# Side-chain replacements in a nanobody against a cadherin-like domain

Target, a dystroglycan-type cadherin-like domain-containing protein from Criblamydia sequanensis: MTFPCPAPTSTPIPDLVLPSLGGDPYTYDVSSSFTSPCGQPITFSAVGLPPGSSINPATGLISGTANGSQIWNVTVTATTICGQTSQSFTMDFSSD

Starting nanobody (VHH): QVQLQESGGGLVQPGGSLRLSCAASGRTFSDDWASWFRQAPGKEREFVATANWNGERTFYADSVQGRFTVSRDNAKNTVYLQMNSLKPEDTAVYYCAILVLESDGKYRLYWGQGTQVTVSS

In silico complex, binder last:
Amino acid sequence: MTFPCPAPTSTPIPDLVLPSLGGDPYTYDVSSSFTSPCGQPITFSAVGLPPGSSINPATGLISGTANGSQIWNVTVTATTICGQTSQSFTMDFSSD
Amino acid sequence: QVQLQESGGGLVQPGGSLRLSCAASGRTFSDDWASWFRQAPGKEREFVATANWNGERTFYADSVQGRFTVSRDNAKNTVYLQMNSLKPEDTAVYYCAILVLESDGKYRLYWGQGTQVTVSS
């Protein structure tokens, strides 16, 4: 008998609002929005990140610099051997 | 209104230690991230360390891993950076920043004014 392993679960990722001053670094950990029900390791990926920003696939830490006065629509995907789930949020660099 | 004040900077010899403090006011923190950044003369401000409100998740820049420790005293709304084995390249203005989850459900970043750390013989 095999037991199904559920895909990761997620909660909404809060939107991020940063000053539009160029060159300021930032970090944002999104891993707390995702749970691996069977304890399997999560691999994180993201699309729509600001240029020069990246996500650490093992930790879910996003890092980069807050450049330009723009709103970025970001989708993060958490993947395990059991499946995947995604959450979208915004990085709003237009507030200053 | 969230306000941050750094303290504890100063002149120290190589190999020495300092503890920086960042006192926060304007709210009780529970779902935030406290971070330290630094800026050396002529360089961009760079990430040093960050911790979530309960300290379970911490991240450090490679250049300070093993030498610096971030911690928090939530009863005093204060975050600390313990800096050990200091080197001349650690010379910079150190800024505390707090990523605050506000009532509209969004994270916003607040900066302190900075405190100077100088490592020189």

The site lay mainly on the target's strands. The nanobody's CDR3 ran along target Pro14 to Leu18, its framework covered Pro25 to Thr27, and its CDR1 and CDR2 met the area around Asp29. Residues are numbered sequentially along each chain, not by an antibody scheme.

All structures and changes in binding were computed, and none was measured. Each round altered one nanobody residue in the current lead, initially the starting sequence, and was judged against that lead.

## Round 1: Arg108→Thr

Arg108→Thr, in CDR3, was predicted to impair binding. Arginine had packed against target Val17, whereas the variant could not be placed reliably on the target. Threonine may have been too short to cover the valine. Arg108 stayed.

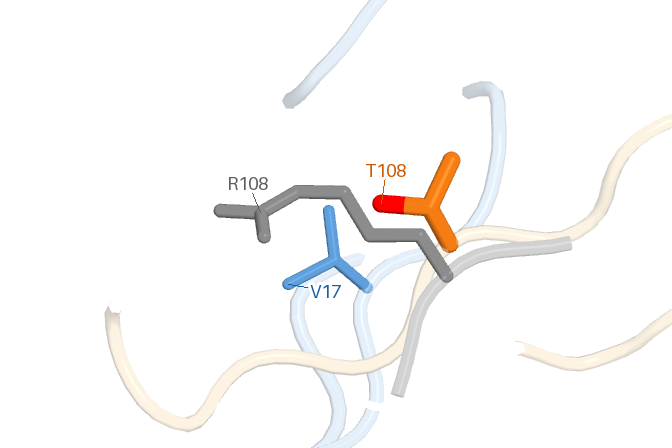
Arg108→Thr, overlaid on the earlier pose near target Val17, with the old side chain gray, the new one orange and target residues blue. Here and below, any dashes link polar atoms that lie close in one sampled model; only those that persist from model to model count as bonds in the text.

## Round 2: Arg108→Lys

With Arg108→Lys, predicted binding was weaker. The binding geometry was uncertain even though lysine preserved the positive charge. Both results suggested that arginine's reach and flat guanidinium group suited the surface at target Val17, and it was retained.

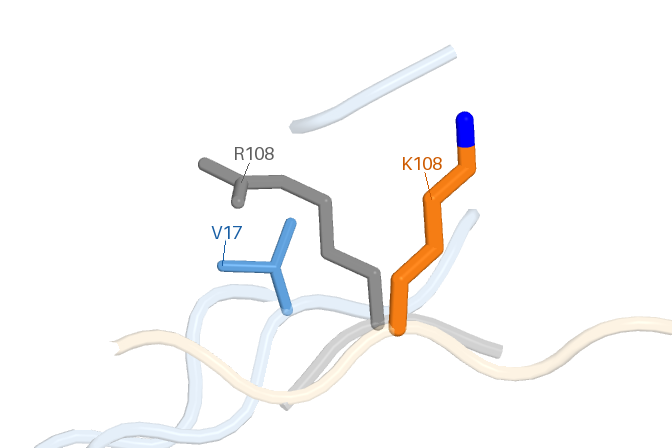
Arg108→Lys beside target Val17.

## Round 3: Thr50→Val

The modelled interaction got weaker with Thr50→Val in CDR2, and the replacement was dropped. Threonine had only grazed target Thr27, and the variant had no dependable pose. Valine is similar in shape but lacks the hydroxyl, so polarity may have mattered here.

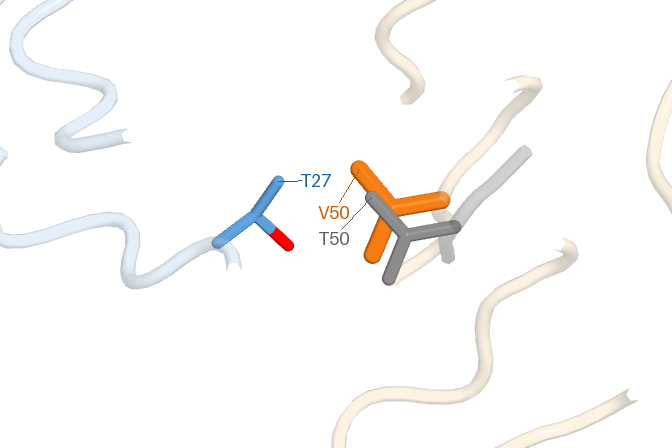
Thr50→Val beside target Thr27.

## Round 4: Ser35→Thr

Ser35→Thr, in CDR1, gave weaker predicted binding. Serine had sat at the edge of contact with target Thr27. No trustworthy complex emerged for the variant, perhaps because even an added methyl group crowded this position. Serine was kept.

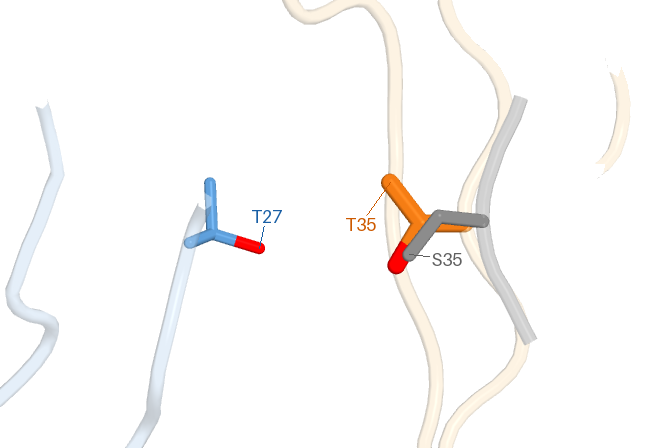
Ser35→Thr beside target Thr27.

## Round 5: Arg57→Lys

Arg57→Lys, in CDR2, was predicted to improve binding. Lysine preserved arginine's salt bridge with target Asp29 and its hydrogen bond to Ser31, while exchanging a hydrogen bond to the Thr59 backbone for one to Ser32. Its compact ammonium group may have fitted better between the acid and the helical serines. This variant became the current lead.

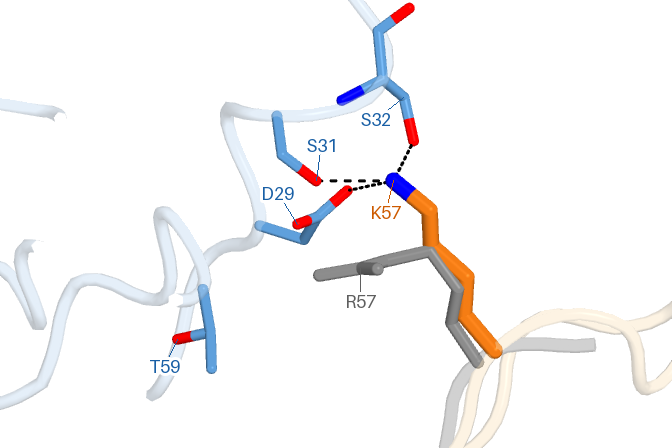
Arg57→Lys with target Asp29, Ser31, Ser32 and Thr59.

## Round 6: Leu99→Trp

Predicted binding was much weaker after Leu99→Trp in CDR3. Leucine had packed against target Leu16 and Tyr28, but the tryptophan variant found no reliable placement. The large, rigid indole probably did not fit this hydrophobic space, and Leu99 remained.

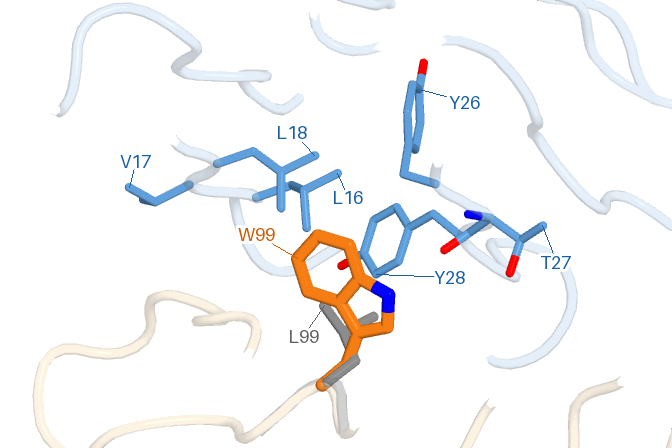
Leu99→Trp, overlaid on the earlier pose near target Leu16 and Tyr28.

## Round 7: Leu101→Arg

With Leu101→Arg in CDR3, the modelled interaction got stronger. Both side chains packed against target Pro14, so the contacts did not explain the gain. Arginine can lay its aliphatic stem on a proline, and its charge may have complemented the acidic target. Arg101 joined Lys57 in the current lead.

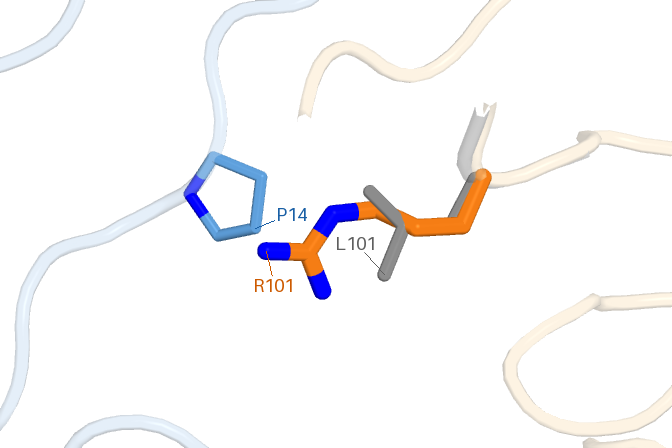
Leu101→Arg beside target Pro14.

## Round 8: Lys106→Asn

Lys106→Asn, in CDR3, was predicted to impair binding severely and was not adopted. Lysine had rested against target Asp15 and Val17, while the variant's pose was unresolved. Asparagine offered neither a long carbon chain for the valine nor a positive charge near the aspartate, and either loss could have contributed.

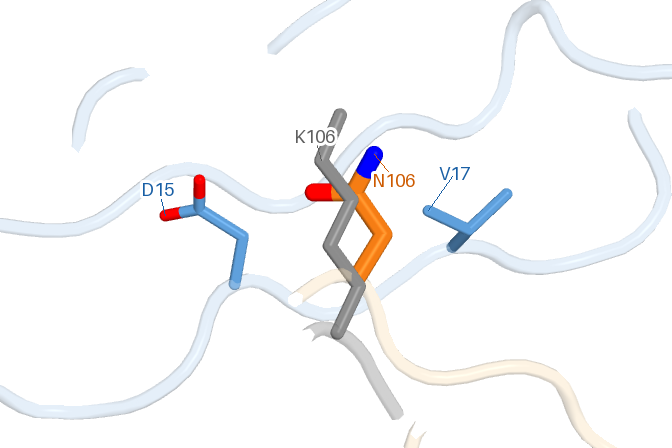
Lys106→Asn, overlaid on the earlier pose near target Asp15 and Val17.

## Round 9: Ser35→Phe

Ser35→Phe made predicted binding far weaker. Serine's marginal contact with target Thr27 gave way to a complex that could not be modelled with confidence. Together with the milder setback from threonine, this suggested little spare room at position 35, which remained serine.

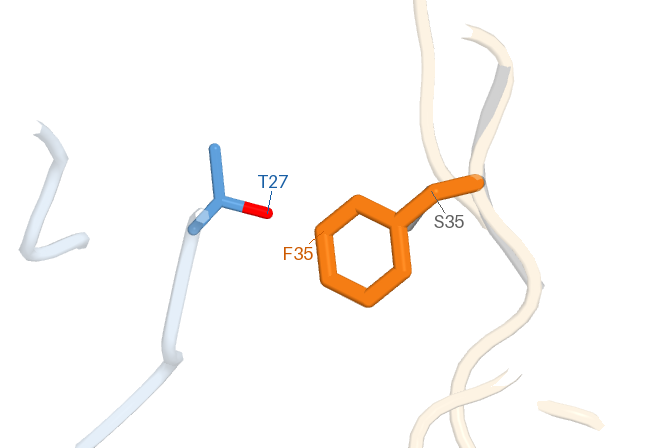
Ser35→Phe, overlaid on the earlier pose near target Thr27.

## Round 10: Leu109→Gln

The modelled interaction got much stronger with Leu109→Gln in CDR3. Glutamine packed against target Leu18, as leucine had, and added a hydrogen bond to the backbone of Pro25. Its amide probably satisfied a backbone carbonyl that leucine could not, without sacrificing the nonpolar contact. The current lead now carried Lys57, Arg101 and Gln109.

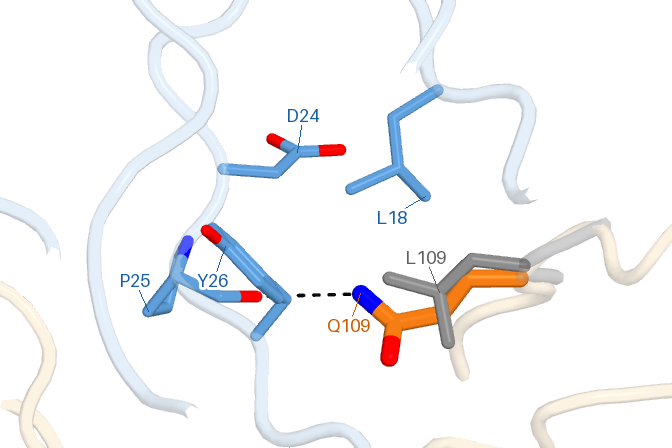
Leu109→Gln with target Leu18, Asp24, Pro25 and Tyr26.

## Round 11: Phe59→Met

Phe59→Met, in CDR2, was predicted to impair binding greatly. Phenylalanine had covered target Asp29, Thr59 and Leu61, whereas methionine missed Thr59. Nanobody Lys57 also lost its hydrogen bond to target Ser32. The broad ring, which was retained, may therefore have both filled this surface and steadied the nearby lysine.

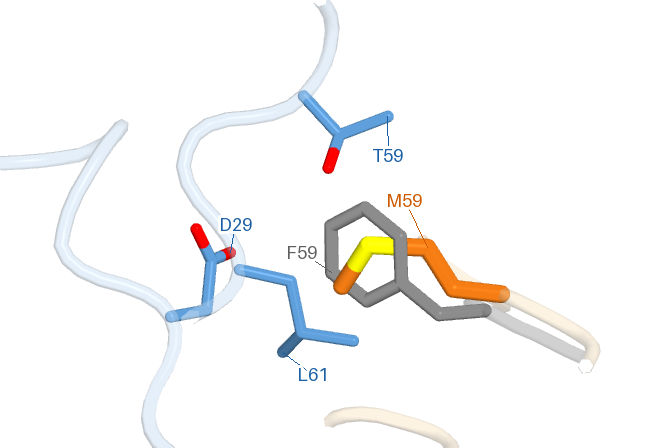
Nanobody Phe59→Met with target Asp29, Thr59 and Leu61.

## Round 12: Lys57→Glu

With Lys57→Glu, predicted binding was far weaker. The salt bridge to target Asp29 and the hydrogen bonds to Ser31 and Ser32 disappeared, and glutamate placed a negative charge close to Asp29. Repulsion and lost polar contacts probably outweighed a regained contact between nanobody Leu99 and target Leu16. Lys57 stayed.

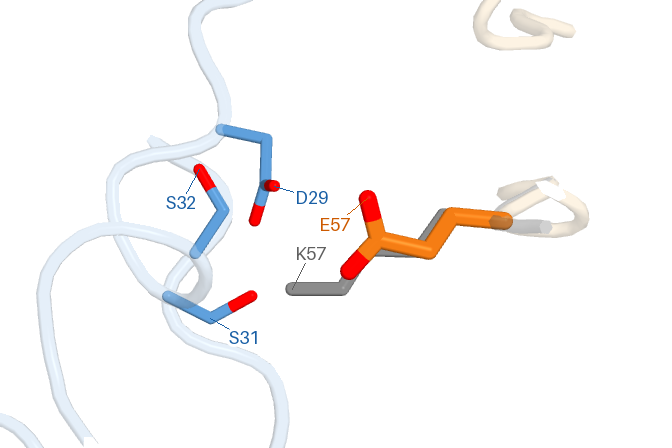
Lys57→Glu with target Asp29, Ser31 and Ser32.

## Round 13: Lys106→Asn

Lys106→Asn was tried again, now alongside Gln109, and the modelled interaction got much weaker. This time asparagine packed against target Asp15 and Val17, like lysine, so the contacts alone did not account for the decline. Lost electrostatic attraction to Asp15 was plausible, although lysine had shown no salt bridge there. The current lead was unchanged.

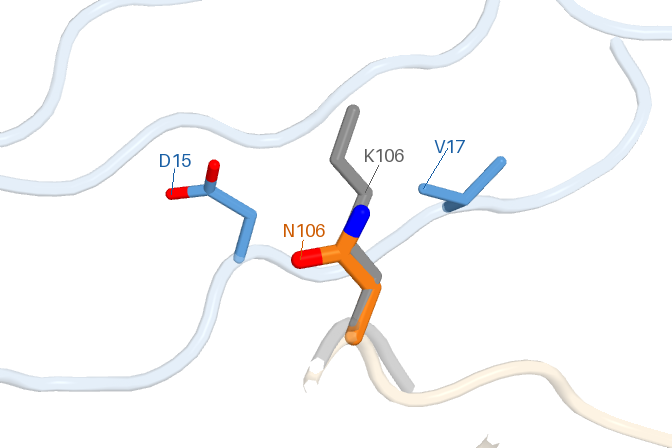
Lys106→Asn with target Asp15 and Val17.

## Round 14: Gln109→Trp

Gln109→Trp was predicted to impair binding sharply. Glutamine had linked target Leu18 with the Pro25 backbone, but the variant had no credible docked arrangement. Tryptophan was probably too bulky to reproduce that combination of packing and hydrogen bonding, and Gln109 was kept.

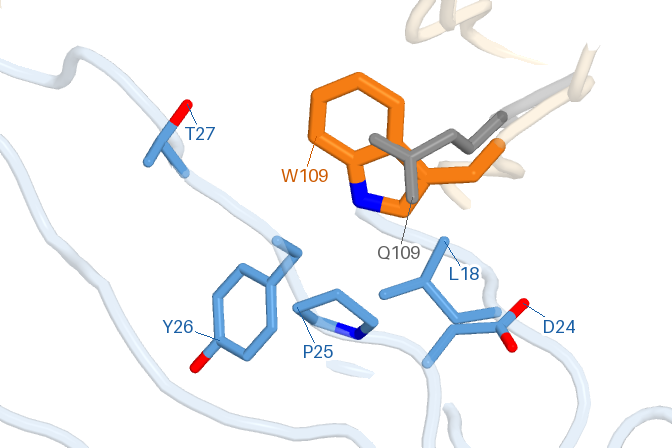
Gln109→Trp, overlaid on the earlier pose near target Leu18 and Pro25.

## Round 15: Lys106→Gly

Predicted binding was much weaker with Lys106→Gly, which was set aside. The side chain that had lain against target Asp15 and Val17 was gone, and the pose became uncertain. Glycine may have loosened the loop, but the deficit it shared with asparagine was the absence of a long, positive side chain.

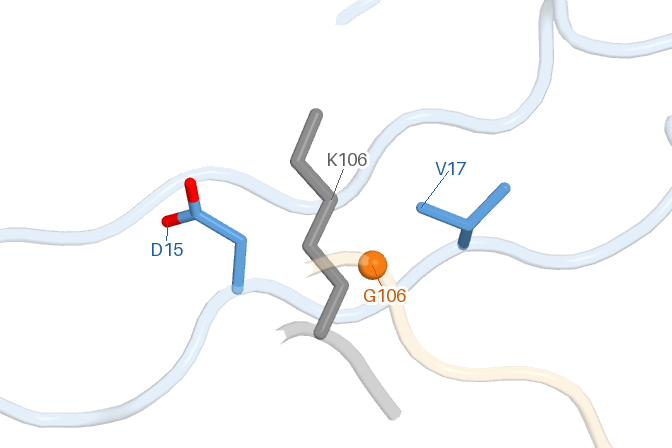
Lys106→Gly, overlaid on the earlier pose near target Asp15 and Val17.

## Round 16: Leu99→Ile

With Leu99→Ile, the modelled interaction got far weaker, so leucine was retained. In the current lead it packed against target Tyr28, while isoleucine lost that contact and merely brushed Leu16 and Thr27. As neither an isomer nor the larger tryptophan could substitute, shape appeared to matter beyond hydrophobicity.

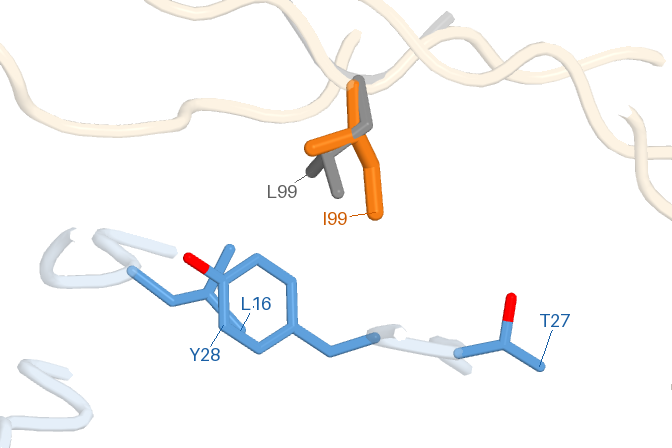
Leu99→Ile with target Leu16, Thr27 and Tyr28.

## The final design and what the target favored

The best design was the lead from round 10, combining Arg57→Lys, Leu101→Arg and Leu109→Gln. Its predicted binding was much stronger than that of the starting nanobody, and its interface was modelled with confidence.

Final nanobody: QVQLQESGGGLVQPGGSLRLSCAASGRTFSDDWASWFRQAPGKEREFVATANWNGEKTFYADSVQGRFTVSRDNAKNTVYLQMNSLKPEDTAVYYCAILVRESDGKYRQYWGQGTQVTVSS

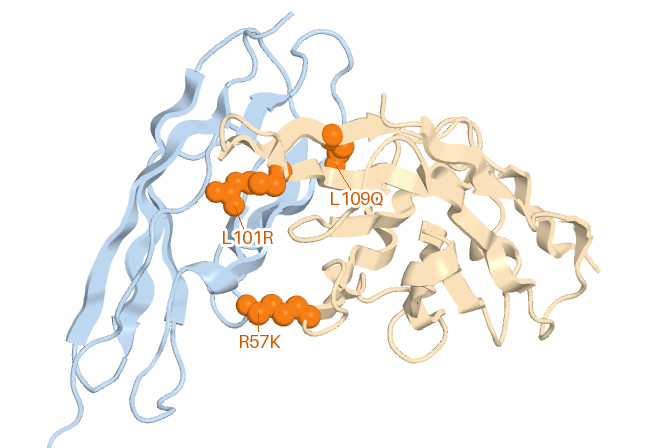
The whole final complex, with the target pale blue, the nanobody pale orange and the side chains that differ from the start as orange spheres.

Several interface residues were never varied, so their importance was inferred from contacts alone. Nanobody Tyr107 paired its backbone with target Asp15 and Val17 and packed against Pro14 and Tyr28. Nanobody Trp33, Phe37, Arg45 and Phe47 together covered target Pro25 to Thr27, Asp29 and Leu61. Nanobody Trp111 hydrogen-bonded to target Asp24 and lay against Pro25.

In CDR2, the predictions favored lysine at position 57, facing target Asp29, Ser31 and Ser32, with an aromatic ring at 59 spanning target Asp29, Thr59 and Leu61. In CDR3, they favored leucine at 99 against target Tyr28, and long, positive side chains along target Pro14 to Val17: arginine at 101, lysine at 106 and arginine specifically at 108. The largest predicted gain came from glutamine at 109, which combined packing on target Leu18 with a hydrogen bond to the Pro25 backbone.

Near target Thr27, the predictions favored keeping the nanobody's small, polar Ser35 and Thr50. They argued against a negative charge at 57, methionine at 59, short neutral residues at 106, isoleucine at 99, and bulky aromatics at 35, 99 or 109.